A binder for this site on a bacterial acyl carrier protein faces a mixed chemical problem: greasy helical side chains lie among acidic ones, and covering the first risks cutting the second off from water. The binder here is a nanobody, which meets the site with its three CDR loops and some framework. All structures and binding effects are computed, not measured.

Target: MQTIKQFFINIDRADIDENSKNLLSDDIIDSIDIMALVSEIEKYYKKPLDAKYIIAENFESFENIKKMIEQAMQ

Starting nanobody: EVQLVESGGGLVQPGRSLTLSCAASGFSVSSSPAGWYRQAPGKQRELVAAISSTYTDYADSVKGRFTISRDNAKNSIYLQMNSLRPEDTALYYCAAYAEPSGRTTRYWGQGTQVTVSS

Modelled complex:
Amino acid sequence: MQTIKQFFINIDRADIDENSKNLLSDDIIDSIDIMALVSEIEKYYKKPLDAKYIIAENFESFENIKKMIEQAMQ
Amino acid sequence: EVQLVESGGGLVQPGRSLTLSCAASGFSVSSSPAGWYRQAPGKQRELVAAISSTYTDYADSVKGRFTISRDNAKNSIYLQMNSLRPEDTALYYCAAYAEPSGRTTRYWGQGTQVTVSS
């Protein structure tokens, strides 16, 4: 969770934390926010994120992002 | 200093085409997430098209009619708008993430007006 918080801090979204839910559904983030987060994730893990994981469901909360990373960055 | 400057708006008839340009300075567009947004009178600003190094995304209302692209040599982002409709009338904005001092943040242009009227 701290790593995911740092990704949001790195894109100037320190207002978003582990208690934030429905990030896309409630328009808290949009597609270019996701694109920026993907770039941060790829920089951190030094590995491309497969496009099949870039779906709205995977970015709705810190928990969903964590699960996506566990599947994609093994 | 990061700047985004839109151009190419105007008055056009329904069914015609326009190309919007977004000239960027102070950062490279080559790997930066960027997008075009629009705001019609009395409506909220909405994402129209987005582009990254790996994929593009479009609002359902513009799919098949609008194409986002970038030209790294000109450091610019474009929106090709075909088959324009009166409901496409709006102020169009360019936005991009940039990191001029190591911190990634979203920047906005001033907007360019597109009016589609018969």

Each step mutates the current lead, the best nanobody so far, and is compared with it.

## Step 1: Positions 57 and 104

Nanobody Asp57 in CDR2 hydrogen-bonds to target Ser31, and Thr104 in CDR3 touches target Ile11. Do Asp57 to Leu and Thr104 to Arg make a stronger binder?

Result: No, predicted binding is equivalent, and the lead stays. Leu57 rests against target Ser31, while Arg104 gains backbone hydrogen bonds and a salt bridge to target Glu40. These may offset the lost Ser31 hydrogen bond.

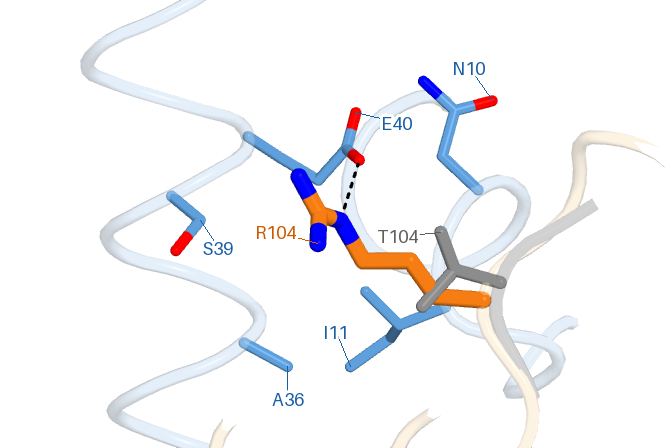
Thr104 (gray) to Arg (orange), with target Asn10, Ile11 and Glu40 in blue. Dashes in these pictures mark polar contacts in a single prediction; a bond that most other predictions lack is treated as absent in the text.

## Step 2: Positions 35 and 103

Gly35 in CDR1 grazes target Ile32, and Arg103 in CDR3 grazes target Asp12. What should we expect from Gly35 to His with Arg103 to Ser?

Result: Binding is likely greatly impaired. No reliable complex emerges, so contacts cannot explain the loss, though histidine may not fit where glycine does.

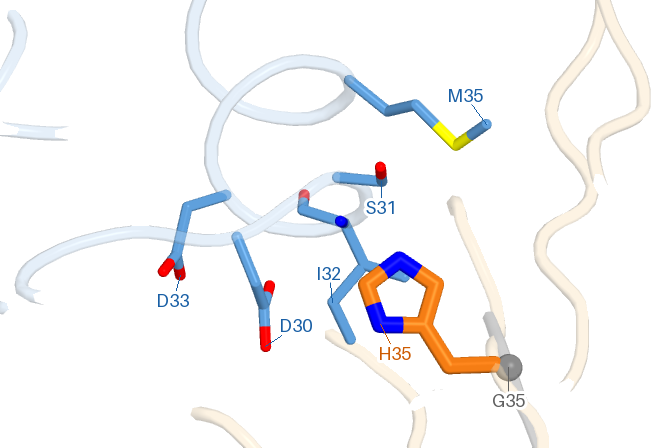
Gly35 to His, laid onto the earlier pose, near target Asp30, Ile32 and Met35.

## Step 3: Position 54

Thr54 in CDR2 has no lasting target contact. Does Thr54 to Arg gain or lose affinity?

Result: Neither; predicted affinity is conserved, and the lead stands. Arg54 forms a salt bridge with target Glu42 and a hydrogen bond to the target's Leu49 backbone. New contacts need not bring a net gain.

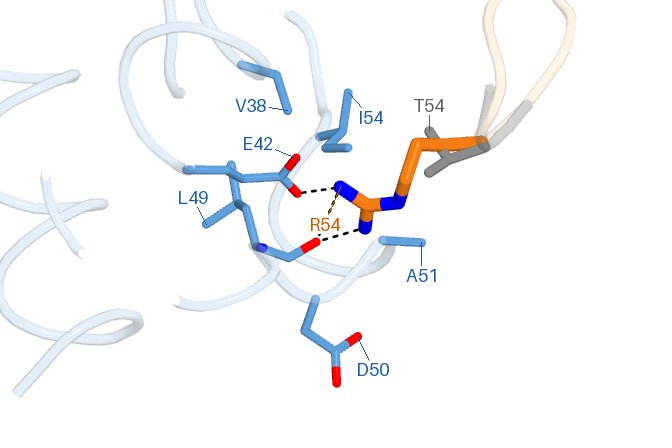
Thr54 to Arg, near target Glu42 and Leu49.

## Step 4: Position 97

Tyr97 in CDR3 lies against target Ile11, Ile32 and Ala36 and hydrogen-bonds to Asp33. What happens to binding with Tyr97 to Lys?

Result: Predicted binding increases, and this variant becomes the lead. Lys97 forms a salt bridge with target Asp33, hydrogen-bonds to the Ile11 backbone and still touches Ile32 and Ala36. Lysine probably suits this spot by pairing a greasy stem with a positive tip.

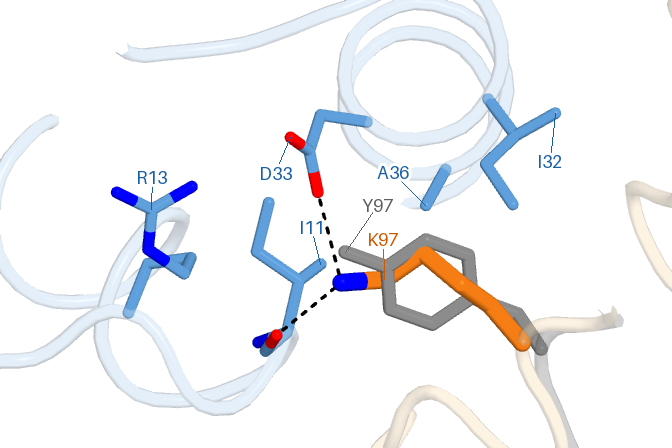
Tyr97 to Lys, near target Ile11, Ile32 and Asp33.

## Step 5: Positions 54 and 104

Nanobody Thr54 still lacks a partner, while Thr104 touches target Ile11 and shares a backbone hydrogen bond with target Asn10. Do Thr54 to Arg and Thr104 to Ile make a stronger binder?

Result: Yes, it is predicted to be stronger, and both mutations are carried forward. Arg54 again engages target Glu42 and Leu49; Ile104 keeps threonine's contacts and reaches target Glu40. Its larger nonpolar surface may help, but this step cannot divide the credit.

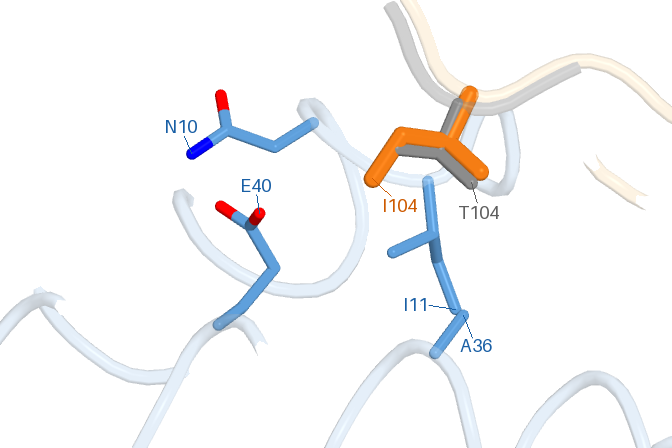
Thr104 to Ile, near target Asn10, Ile11 and Glu40.

## Step 6: Position 97

Nanobody Lys97 links target Asp33 and the Ile11 backbone. What is the expected outcome of Lys97 to Ser?

Result: Binding is likely much impaired. Ser97 only brushes target Ile32. Serine is uncharged and probably too short to reach the partners available to lysine or tyrosine.

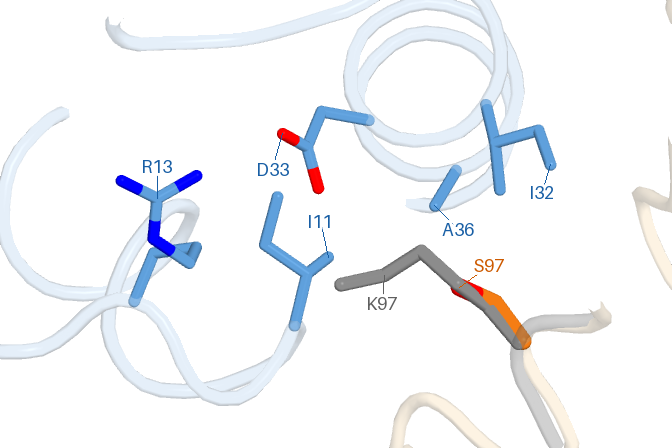
Lys97 to Ser, near target Ile11, Ile32 and Asp33.

## Step 7: Positions 33 and 52

Pro33 in CDR1 sits against target Ile32, Met35 and Ala36, and Ser52 in CDR2 touches the same methionine. Do Pro33 to Leu and Ser52 to Asp gain or lose affinity?

Result: The variant loses much of its predicted affinity and yields no dependable structure. Crowding, or a charge beside target Met35, could be responsible.

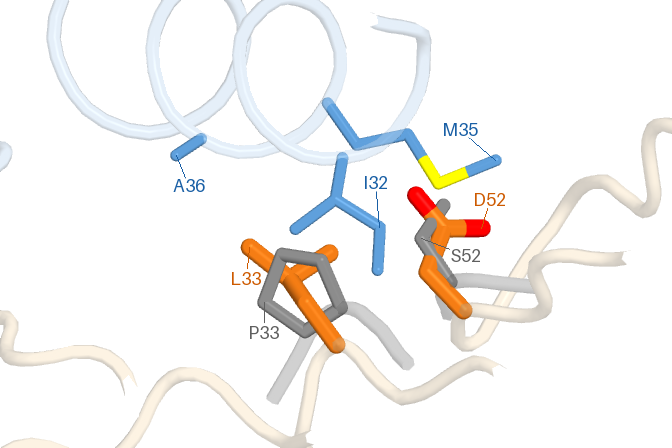
Pro33 to Leu and Ser52 to Asp, near target Ile32, Met35 and Ala36.

## Step 8: Position 57

Nanobody Asp57 touches and hydrogen-bonds to target Ser31. What happens with Asp57 to Gln?

Result: Predicted binding stays put, as does the lead. Gln57 keeps the hydrogen bond, suggesting that negative charge is unnecessary here.

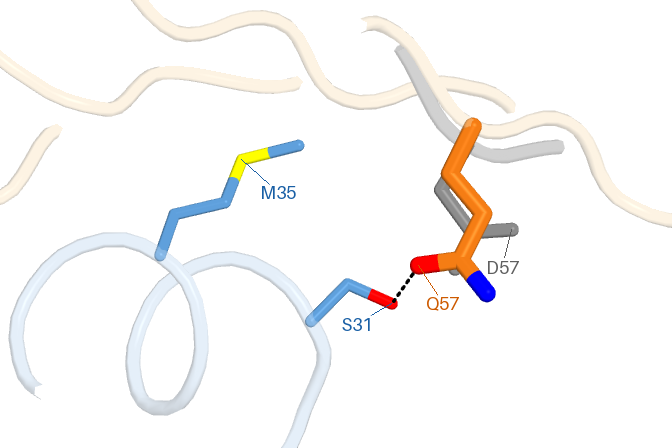
Asp57 to Gln, near target Ser31 and Met35.

## Step 9: Positions 95 and 103

In CDR3, Ala95 skims target Ile32, while Arg103 now touches target Ile9 and hydrogen-bonds to its backbone. Do Ala95 to Trp and Arg103 to Asn make a stronger binder?

Result: No, it is predicted to be far weaker. The complex is too uncertain to interpret; tryptophan's bulk and the loss of arginine are both possible causes.

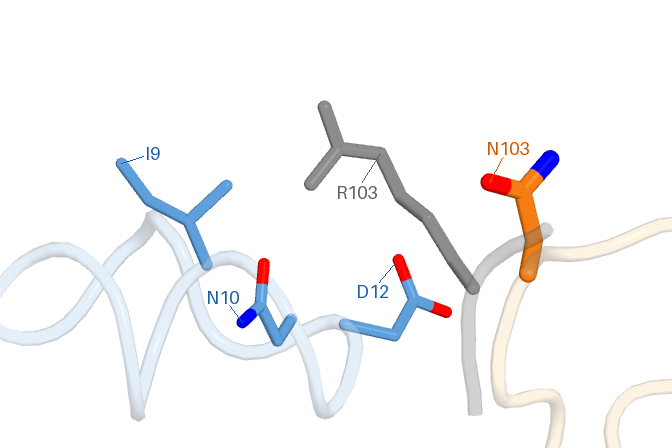
Arg103 to Asn, near target Ile9, Asn10 and Asp12.

## Step 10: Positions 55 and 106

Tyr55 in CDR2 contacts target Met35 and Ile54. Arg106 in CDR3 touches target Ile32 and forms salt bridges with Asp30 and Asp33. What should we expect from Tyr55 to Leu with Arg106 to Lys?

Result: Binding is likely comparable, so neither is kept. Leu55 retains tyrosine's partners, but Lys106 loses the salt bridges. New target contacts from framework Tyr37 and Leu47 may compensate.

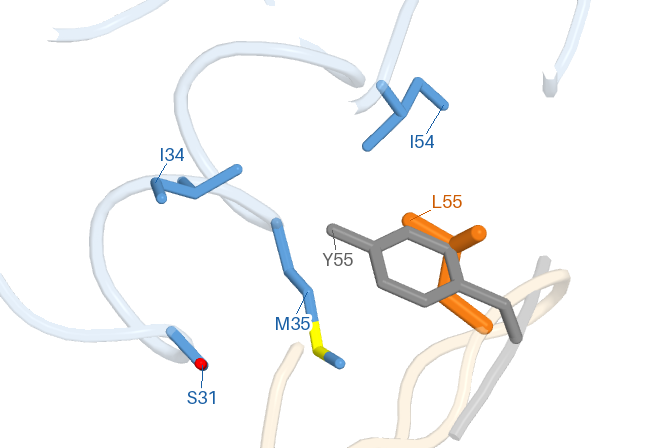
Tyr55 to Leu, near target Met35 and Ile54.

## Step 11: Position 106

Nanobody Arg106 still pairs with target Asp30 and Asp33. Does Arg106 to Met gain or lose affinity?

Result: Neither; modelled affinity is conserved, and the lead is unchanged. Met106 touches target Ile32, and the framework again adds contacts. The salt bridges seem dispensable, perhaps because they barely repay the cost of shedding water.

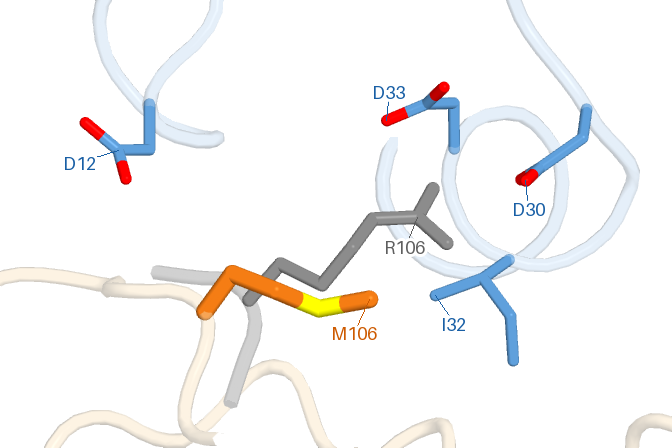
Arg106 to Met, near target Asp30, Ile32 and Asp33.

## Step 12: Positions 55 and 106

Nanobody Tyr55 rests on target Met35 and Ile54, and Arg106 holds the same target aspartates. What happens with Tyr55 to Trp and Arg106 to Lys?

Result: Predicted binding increases, and both mutations enter the lead. Trp55 extends its contacts to target Ile34 and Val38, while Lys106 gives up the salt bridges. Only position 55 differs from step 10, which points to tryptophan's broader coverage of this hydrophobic patch.

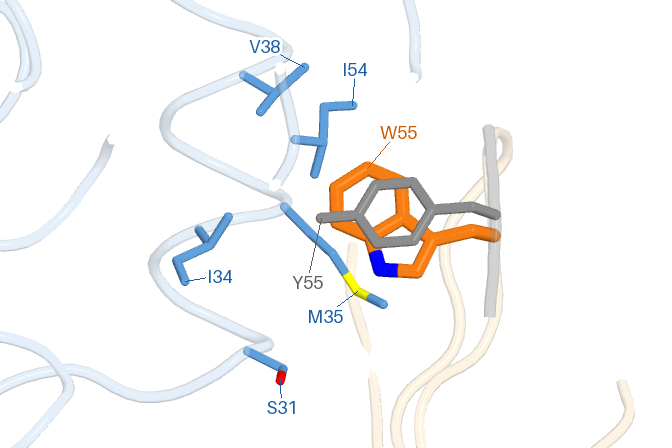
Tyr55 to Trp, near target Ile34, Met35, Val38 and Ile54.

## Step 13: Position 54

Nanobody Arg54 engages target Glu42 and the Leu49 backbone. Is the Arg54 to Phe variant a stronger binder?

Result: No, it is computed to be far weaker. Phe54 scarcely meets target Glu42. Although arginine made little difference in step 3, its polar surroundings appear to suit a nonpolar ring poorly.

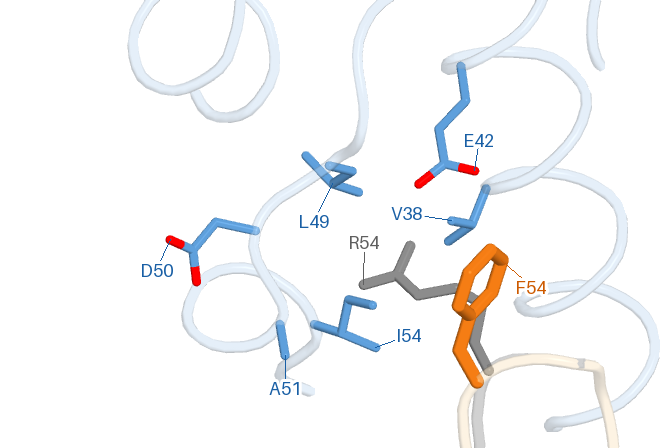
Arg54 to Phe, near target Glu42 and Leu49.

## Step 14: Positions 50 and 51

In CDR2, Ala50 nestles against target Ile32 and Met35, while Ile51 hardly reaches that methionine. What is the expected outcome of Ala50 to Gly with Ile51 to Glu?

Result: Binding is likely severely impaired. Both new residues only graze target Ile32 and Met35. Losing alanine's methyl may loosen the fit, or glutamate may unsettle the nanobody's own core.

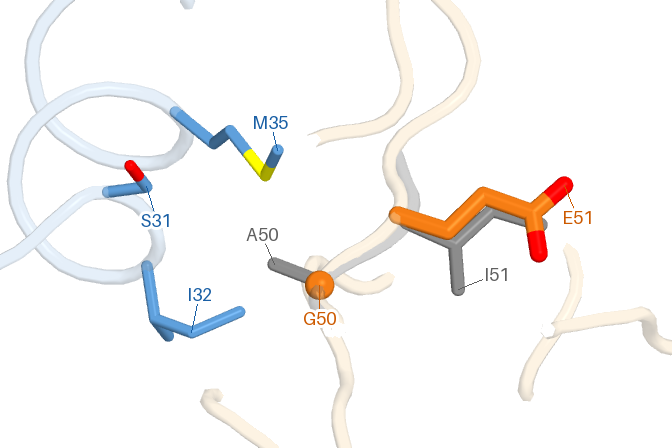
Ala50 to Gly and Ile51 to Glu, near target Ile32 and Met35.

## Step 15: Positions 33 and 54

Nanobody Pro33 now touches target Met35 and Ala36, and Arg54 holds target Glu42 and Leu49. Do Pro33 to Ile and Arg54 to Thr gain or lose affinity?

Result: The variant loses predicted affinity. Ile33 adds contact with target Ile32, but Thr54 finds no steady partner. The loss of arginine's bonds or of proline's rigidity could explain the drop.

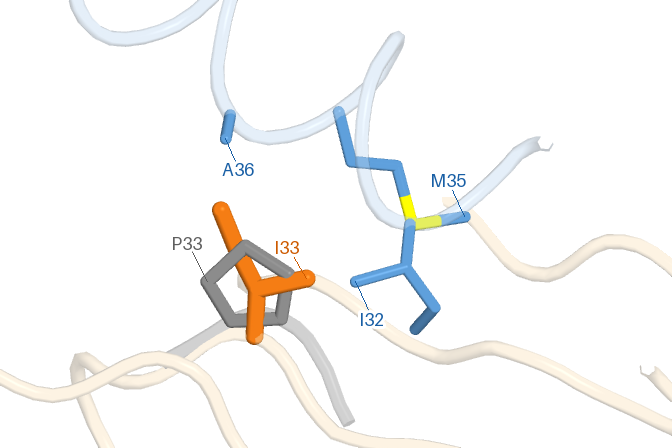
Pro33 to Ile, near target Ile32, Met35 and Ala36.

## Step 16: Positions 33 and 56

Nanobody Pro33 lies against target Met35 and Ala36, and Thr56 in CDR2 just brushes that methionine. What happens with Pro33 to Leu and Thr56 to Val?

Result: Predicted binding decreases sharply. Both positions keep their contacts, which therefore explain little. Leu33 also appears in step 7, raising suspicion, but it is never tested alone.

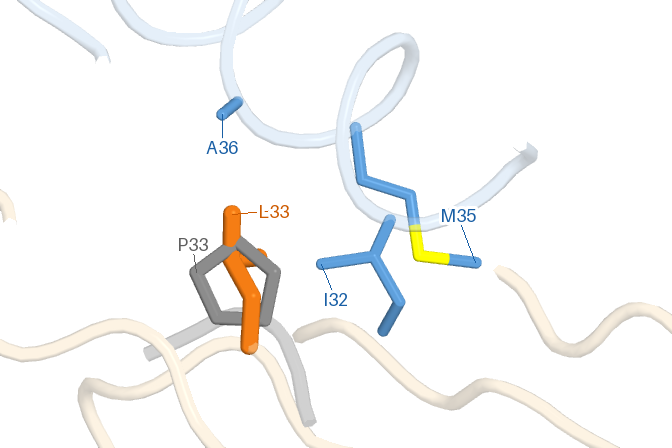
Pro33 to Leu, near target Ile32, Met35 and Ala36.

## Step 17: Position 54

Nanobody Arg54 bridges target Glu42 and the Leu49 backbone. Is the Arg54 to Tyr variant a stronger binder?

Result: No, it is predicted to be weaker. Tyr54 touches and hydrogen-bonds to target Glu42 but lacks the salt bridge and backbone bond. Its hydroxyl may be why it loses less than phenylalanine.

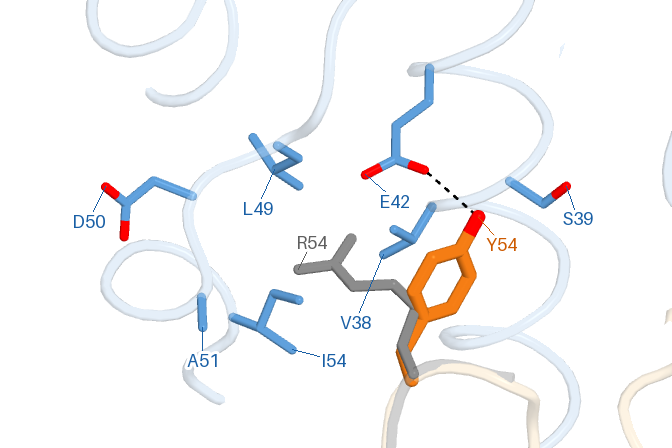
Arg54 to Tyr, near target Glu42 and Leu49.

## What the target wants

The best design is the lead from step 12, predicted to bind far better than the start. It carries Thr54 to Arg, Tyr55 to Trp, Tyr97 to Lys, Thr104 to Ile and Arg106 to Lys.

Final nanobody: EVQLVESGGGLVQPGRSLTLSCAASGFSVSSSPAGWYRQAPGKQRELVAAISSRWTDYADSVKGRFTISRDNAKNSIYLQMNSLRPEDTALYYCAAKAEPSGRITKYWGQGTQVTVSS

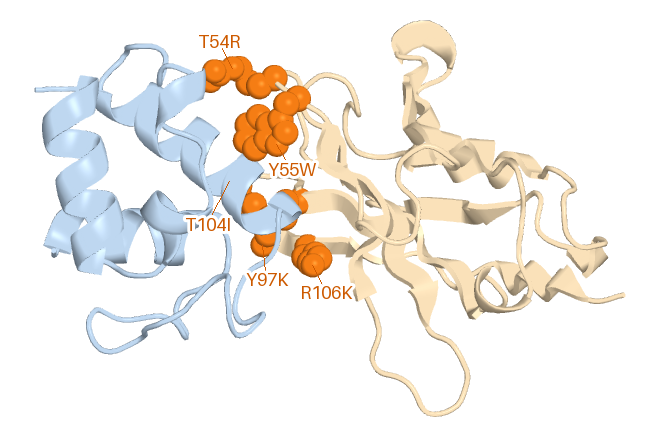
The final complex, with the target pale blue, the nanobody pale orange and side chains that differ from the start as orange spheres.

The predictions favor a close hydrophobic fit flanked by well-placed positive charges. Nanobody Pro33, Tyr37, Leu47, Ala50 and Ser52 cover the surface around target Ile32 and Met35. A broad aromatic at binder position 55 extends that cover to target Ile34 and Val38, and binder Ile104 rests on target Ile11. Long, positive side chains are preferred at binder position 97, facing target Asp33, and at 54, facing target Glu42. Charge appears optional at binder positions 57 and 106.

The predictions disfavor a short side chain at binder position 97 and aromatic rings at 54. Less certainly, because these mutations came in pairs, they warn against enlarging nanobody Pro33, Gly35 or Ala95, trimming Ala50, replacing Arg103, or placing acids at 51 and 52.